The target is an SH3b domain-containing protein from Streptomyces termitum.

Target sequence: MAVKYYPVAPGYRLNVRSGPGTHYPVVRVLAEGATVPVHCQKPGEWVTGPYGTSCVWDSIGAGQYVSDSYVRTGSDGYVAPRCA

Starting nanobody, numbered sequentially rather than by an antibody scheme: QVQLVESGGSLVQPGGSLRLSCAASGRTLSDYTVGWFRQAPGKEREFVAAISWIGGLTNYADSAKGRFTLSRDNTKNTVYLQMNSLKPDDTAVYYCAATSSVRGGRREERYDYWGQGTQVTVSS

Predicted starting complex, target first:
């Protein structure tokens, strides 16, 4: 099935990292109002965001990760397969 | 269902060390975060530390940073809390808990499974 898109938390710009943590380089920055494709999810660095404190990171493309704590999935669980 | 059993609580002197264990049974913890909470007499239960089972990634309360280390043993389905440089303020009942919440790992109300608690007393 097609990958689902979710919005970034309202009012936030969001760093996209090359890996699942804030010590990985920022590869681009998503503008307010962006939506992202969540291809898979994996654990990484714990981050506190508007939706809580989470170690889950969302893969939104090759070498592109965002913290799940900033993504409005509407769920307190996983919404995509775990990354391989 | 997940069943959690804490052990290792004891009386120790200030500056001492203690290792708490939380053994899980019933199912694997692969989608869970395991957390430690503590409750001192007359106080609300407070977050101490959490570990995501996949990846073994830890998050600590400020009061625990630098003194406590949380780890897991996949082969024994067990989580360990190593507590060093213990102070009288660390005296409490320590609870192990598990949650499948990906965003609620620091919030006790998001934890579905709880152990019985183990008493830690730090006194001369």
């Amino acid at each position: 099935m097609a990958v689902k898109y979710y919005p970034v938390a309202p009012g936030y710009r969001l760093n996209v990292r090359s890996g699942p943590g804030t010590h990985y380089p920022v590869v681009r920055v998503l503008a307010e109002g962006a939506t992202v494709p969540v291809h898979c999810q994996k654990p990484g660095e714990w981050v506190t965001g508007p939706y809580g404190t989470s170690c889950v990171w969302d893969s939104i493309g090759a070498g592109q990760y965002v913290s799940d704590s900033y993504v409005r999935t509407g769920s307190d669980g996983y919404v995509a397969p775990r990354c391989a | 269902q997940v069943q959690l059993v804490e052990s290792g609580g004891s009386l120790v002197q200030p500056g001492g060390s203690l290792r708490l264990s939380c053994a899980a049974s019933g199912r694997t913890l692969s989608d869970y975060t395991v957390g430690w909470f503590r409750q001192a007499p007359g106080k609300e239960r407070e977050f101490v530390a959490a570990i995501s089972w996949i990846g073994g990634l830890t998050n600590y309360a400020d009061s625990a940073k630098g003194r406590f280390t949380l780890s897991r043993d996949n082969t024994k389905n067990t989580v360990y809390l190593q507590m060093n440089s213990l102070k009288p303020d660390d005296t409490a009942v320590y609870y192990c808990a598990a949650t499948s919440s990906v965003r609620g790992g620091r919030r006790e109300e998001r934890y579905d499974y709880w152990g019985q608690g183990t008493q830690v007393t730090v006194s001369s």

All structures and binding effects here are computational predictions, not experimental measurements.

## Step 1: L57S and S101N

Substituting L57S in the binder's CDR2 and S101N in CDR3 is predicted to be damaging. In the parent, L57 lies against target P43 and G44 and makes a backbone hydrogen bond to W46, while S101 hydrogen-bonds to target D76. The variant cannot be placed reliably, so its contacts are unknown, though serine plausibly offers too little nonpolar surface to replace leucine.

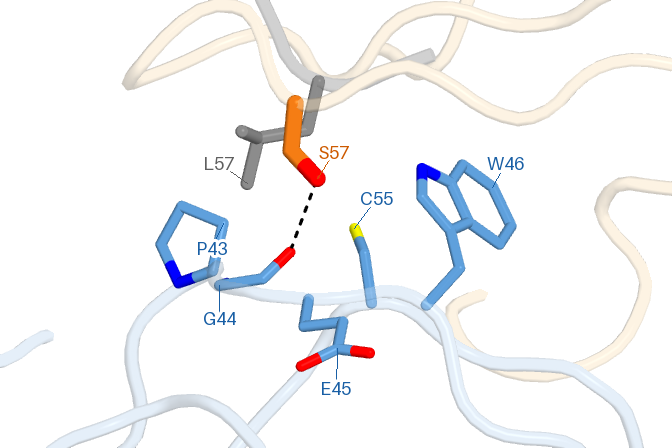
L57S beside target P43, G44 and W46, with the old side chain gray, the new one orange and target residues blue. In every panel, a dashed line is a polar contact in that particular model; a bond that most other predictions lack is treated as absent in the text.

## Step 2: N59D and S101R

N59D with S101R is predicted to be severely damaging. The parent's N59, in CDR2, rests on target W46, and S101 bonds to target D76. No dependable binding geometry emerges. A negative charge against the tryptophan ring may be costly, or arginine may be too large for the serine's place despite the nearby acid.

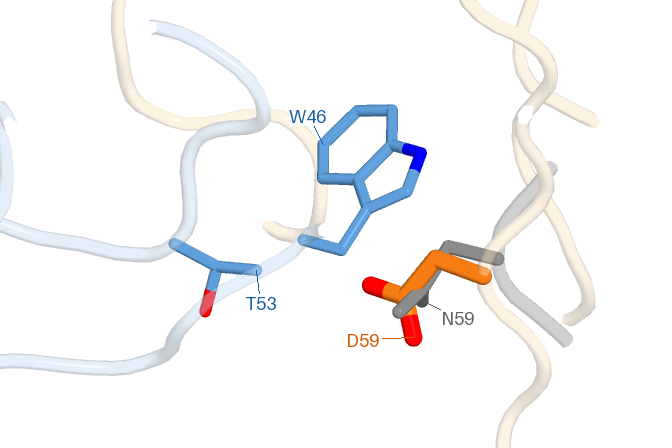
N59D near target W46 and T53.

## Step 3: L57R and N59P

The prediction for L57R plus N59P is heavily damaging. Both original residues face the target's P43–W46 stretch, and the variant's placement is uncertain. Arginine brings charge to a largely nonpolar contact, while proline removes a backbone NH and could distort CDR2. The starting design remains the parent.

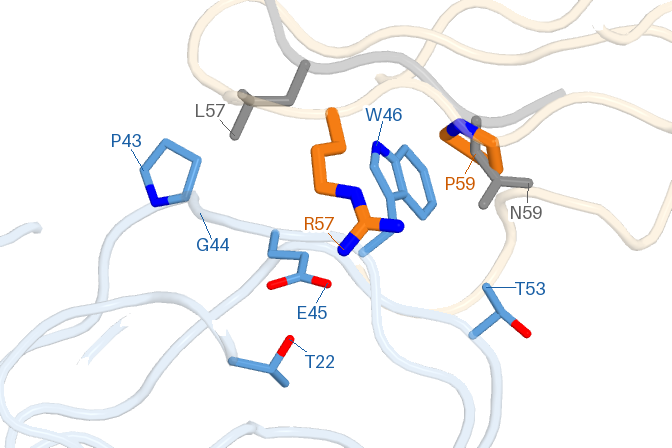
L57R and N59P near target P43, G44 and W46, with the variant laid onto the parent's pose.

## Step 4: S52F and I54E

Two CDR2 substitutions, S52F and I54E, are together predicted to be highly advantageous. Binder S52 only grazes target W46 and C55, whereas F52 fits against P43, W46, C55 and V56. Binder I54 hardly reaches target P43, but E54 lies against it, hydrogen-bonds to Y78 and forms a salt bridge with R82.

Binder D31 gives up its own bridge to R82, and T33 and A50 leave target W46, while L57 gains contact with target C55. Filling a hydrophobic patch and pairing the neighbouring charge probably outweigh the losses, though the two effects cannot be separated. This variant becomes the parent.

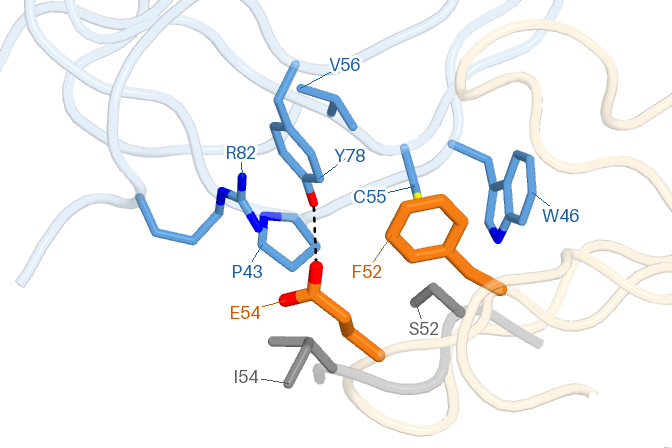
S52F and I54E among target P43, W46, C55, V56, Y78 and R82.

## Step 5: L57V and G105P

Combining L57V with G105P in CDR3 is predicted to be strongly damaging. The shorter valine touches target W46 and C55 but loses P43, G44 and the backbone bond to W46. Proline contacts target W46 and T53, but lacks glycine's backbone bond to T53. Binder G104 picks up such a bond as R103 loses its own, suggesting that the loop has shifted unfavorably.

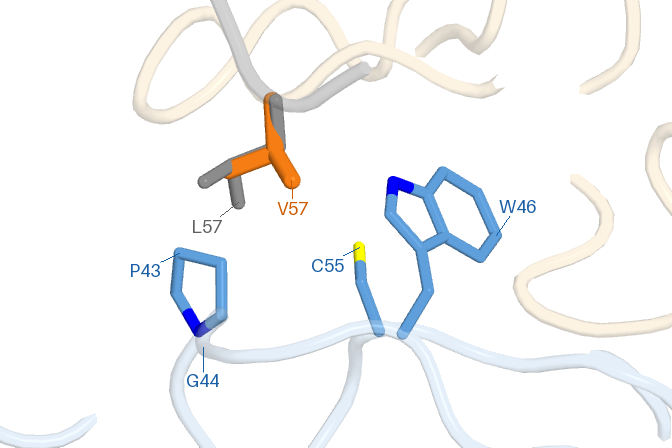
L57V beside target P43, G44, W46 and C55.

## Step 6: S100K and G105S

S100K and G105S, both in CDR3, are predicted to be damaging as a pair. Lysine, like the serine before it, only brushes target D76. S105 touches target W46 but loses the backbone bond to T53, and binder L57 and R110 lose their bonds to target W46 and Y51. As with proline, a side chain at 105 may disturb a conformation that glycine allows.

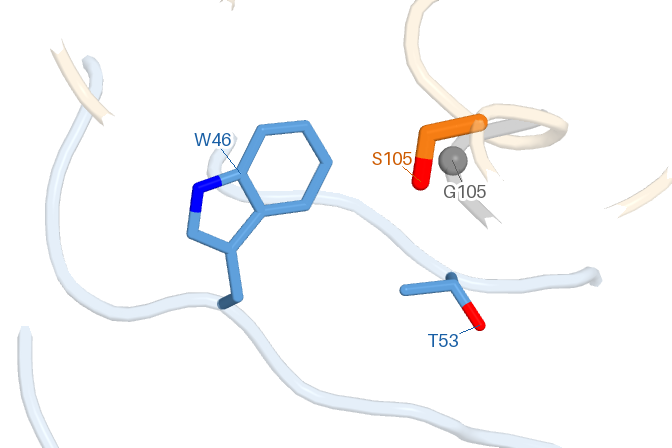
G105S next to target W46 and T53.

## Step 7: F52L and G105S

When F52L accompanies G105S, the result is predicted to be severely damaging. The parent's F52 covers target P43, W46, C55 and V56, and G105 bonds to the backbone of target T53. The variant has no trustworthy docked position. Its larger setback than in step 6 hints that the aromatic ring matters, although S100K also differs between them.

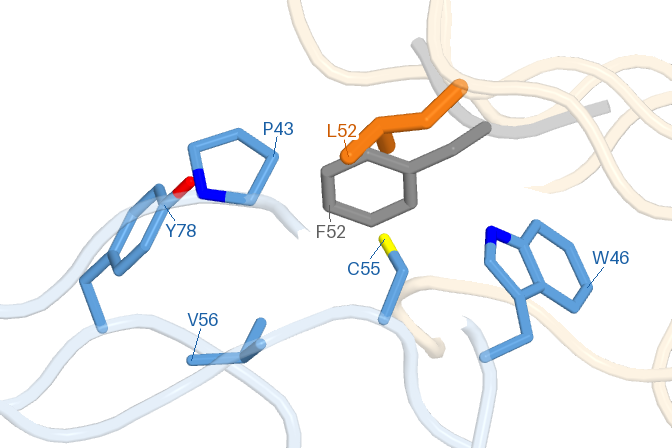
F52L among target P43, W46, C55 and V56.

## Step 8: V102L and R107D

The CDR3 pair V102L and R107D is predicted to be advantageous. Leucine keeps valine's backbone bonds to target S54 and D76 and its contact with V56 and G77, and now also presses against D76 and Y78. R107 only skims target G49, P50 and G52, and D107 has no lasting contact.

Fuller packing at 102 is a plausible explanation, though the charge reversal may contribute. The gain comes despite binder F52 leaving target W46 and E54 losing its bond to target Y78. Both substitutions carry into the new parent.

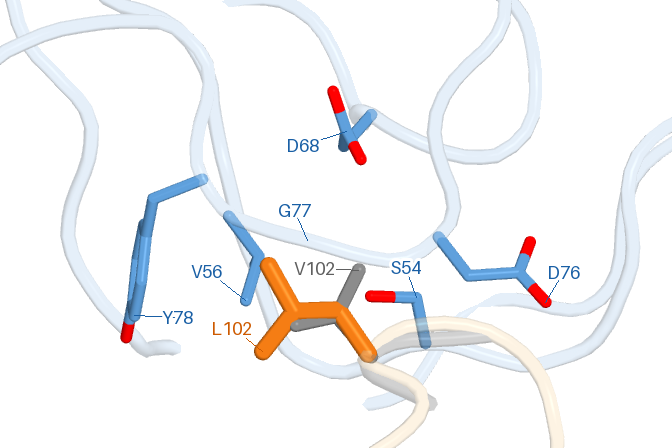
V102L among target S54, V56, D76, G77 and Y78.

## Step 9: W53I and S101Y

W53I in CDR2 with S101Y comes out as damaging in the prediction. Binder W53 has marginal contact with target Y78, which isoleucine does not sustain. Y101 still lies against target D76 but loses the serine's hydrogen bond, perhaps because its hydroxyl sits too far out. Binder R110 also loses its bond to target Y51.

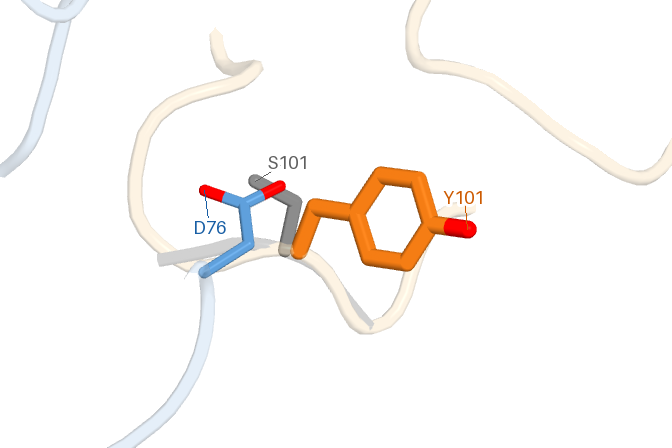
S101Y beside target D76.

## Step 10: W53M and L102A

Introducing W53M and L102A is predicted to be damaging. Methionine, too, makes no steady contact with the target. Alanine preserves the backbone bonds to target S54 and D76 and still touches G77 and Y78, but no longer fits against V56 or D76. The methyl group probably leaves this site underfilled.

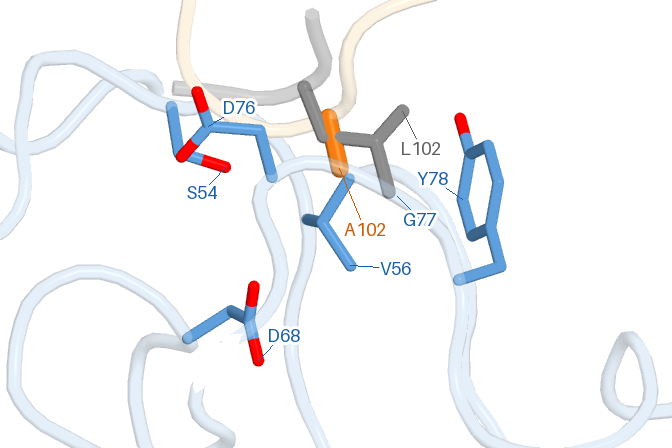
L102A among target S54, V56, D76, G77 and Y78.

## Step 11: R103H and R110Y

Replacing two CDR3 arginines, through R103H and R110Y, is predicted to be damaging. R103 lies along target Y51, forms a salt bridge with D68, and hydrogen-bonds to T73 and the backbones of T53, D68 and V71. Histidine keeps the T53 bond and bonds to D68 and D76, but loses the salt bridge and the reach to V71 and T73, probably being too short and mostly neutral. Y110 drops arginine's bond to the target Y51 backbone and makes only glancing contacts.

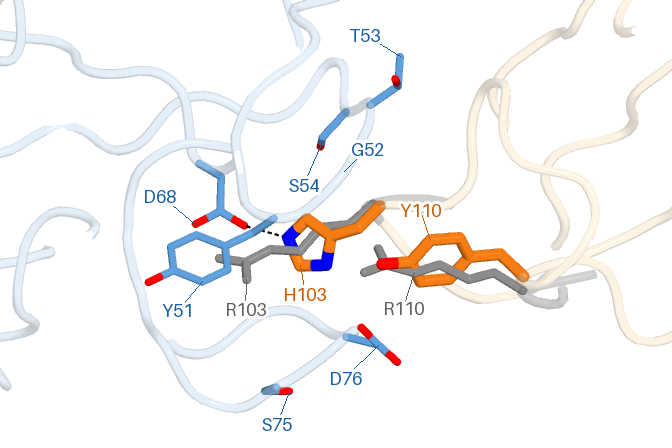
R103H and R110Y near target Y51, T53, D68 and D76.

## Step 12: E54S and L102V

E54S together with the reversion L102V is predicted to be damaging. Serine at binder position 54 loses both the contact with target P43 and the salt bridge to R82. Valine keeps its backbone bonds but fits less closely against target D76. Binder D31 and R110 form salt bridges with target R82 and D76 respectively, which apparently do not compensate.

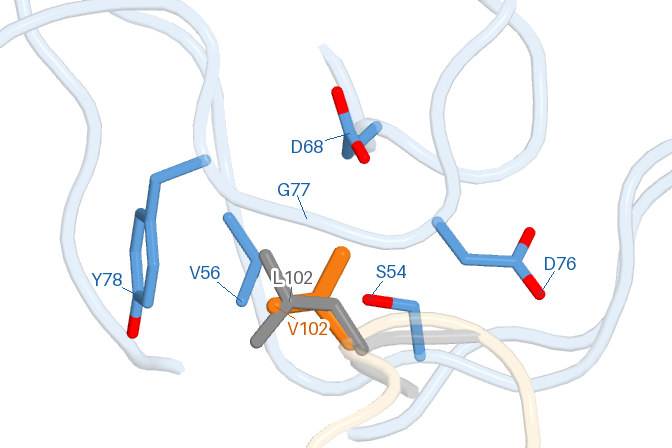
L102V among target S54, V56, D76 and Y78.

## Step 13: L102F and R103Y

The aromatic pair L102F and R103Y is predicted to be very damaging. F102 reaches the same target residues as leucine. Y103 spreads over target Y51 through S54, S69 and D76 and hydrogen-bonds to D68 and S69, but loses the D68 salt bridge and the bonds to T53, V71 and T73. Binder G105 and R106 also let go of target T53. Broad ring contact seems a poor substitute for that polar network, though crowding by F102 is also possible.

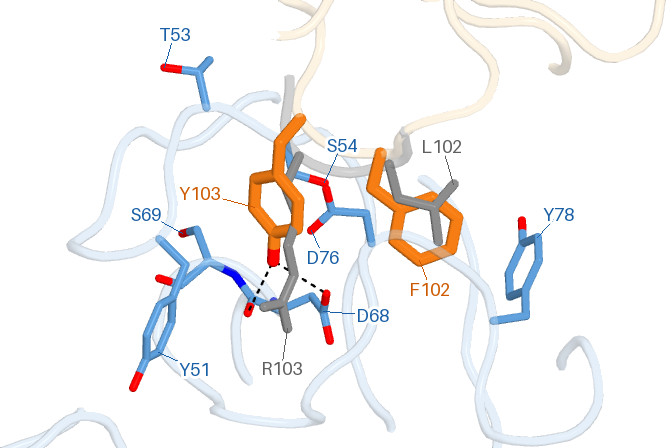
L102F and R103Y near target Y51, T53, S54, D68 and D76.

## Step 14: L57I and G104S

For L57I with G104S in CDR3, the predicted effect is damaging. Isoleucine retains target P43 and the backbone bond to W46 but loses G44 and C55, and binder E54 slips off P43. Position 104 has only faint contact with target T53 either way. Branching near the backbone may suit position 57 poorly, as valine also suggested.

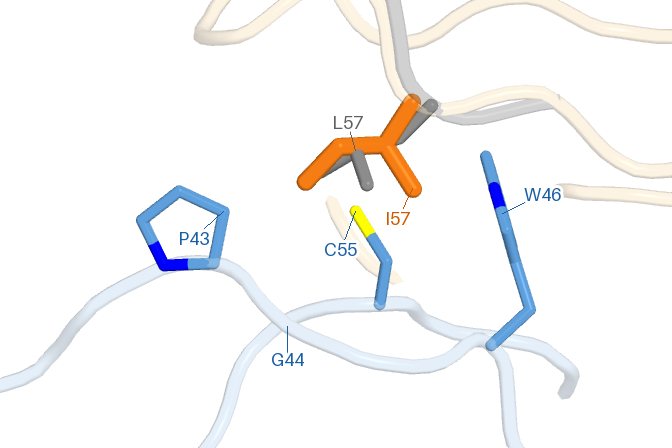
L57I beside target P43, G44, W46 and C55.

## Step 15: F52L and L102V

Pairing F52L with L102V is predicted to be strongly damaging. L52 touches target P43 and C55 just as F52 does in this parent, and V102 gives up only its close fit against target D76. The contacts do not explain so large a drop, although a leucine may cover the patch less fully than a ring.

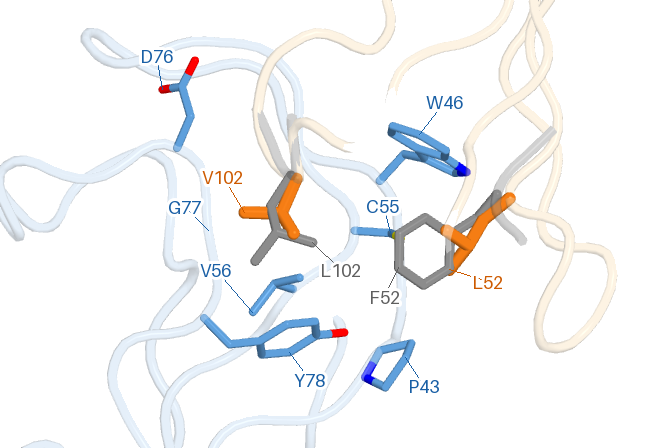
F52L and L102V near target P43, C55, V56, D76 and Y78.

## Step 16: S100K and R103V

S100K plus R103V is predicted to be damaging. K100 again hardly touches target D76. V103 keeps the backbone bond to target T53 and lies against Y51, G52 and S54, but loses D68, V71 and T73. A short, uncharged side chain presumably cannot replace arginine's polar contacts.

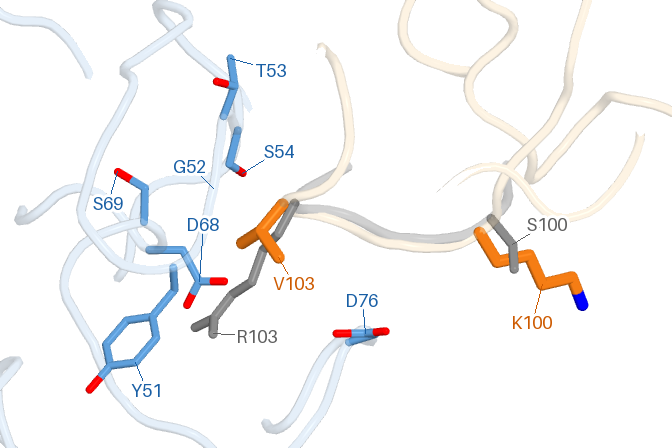
S100K and R103V near target Y51, T53, D68 and D76.

## What the predictions favor

The best design is the parent from step 8, carrying S52F, I54E, V102L and R107D. Its interface is modelled with confidence, and it is predicted to be highly advantageous relative to the start.

Final sequence: QVQLVESGGSLVQPGGSLRLSCAASGRTLSDYTVGWFRQAPGKEREFVAAIFWEGGLTNYADSAKGRFTLSRDNTKNTVYLQMNSLKPDDTAVYYCAATSSLRGGRDEERYDYWGQGTQVTVSS

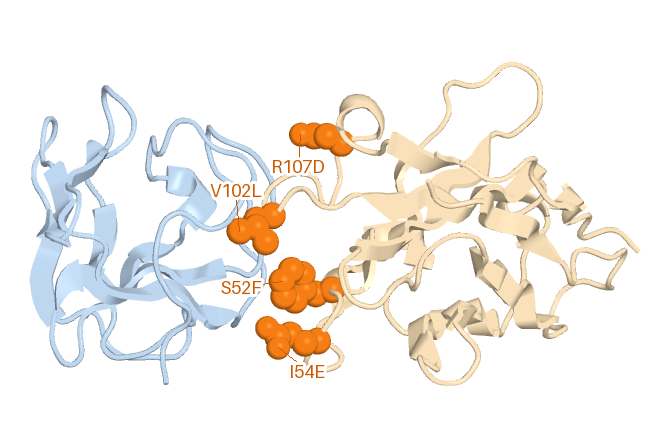
The final complex, with the target pale blue, the binder pale orange and side chains that differ from the start as orange spheres.

Substitutions came in pairs, so preferences at single positions are inferences. In CDR2, the predictions favor an aromatic F52 and a leucine at 57 against target P43 and C55, with N59 on target W46 and an acidic E54 paired with target R82.

In CDR3, they favor a small S101 bonding to target D76, a medium-sized hydrophobic L102 against target V56 and D76–Y78, and a long, positive R103 reaching target D68, V71 and T73. Glycine at 105 preserves a backbone bond to target T53, and R110 bonds to the backbone of target Y51.

The predictions argue against shrinking F52 or L102, replacing L57 with polar or beta-branched residues, enlarging S101 or G105, and trading the charges of E54 or R103 for neutral side chains, even ones that touch more of the target.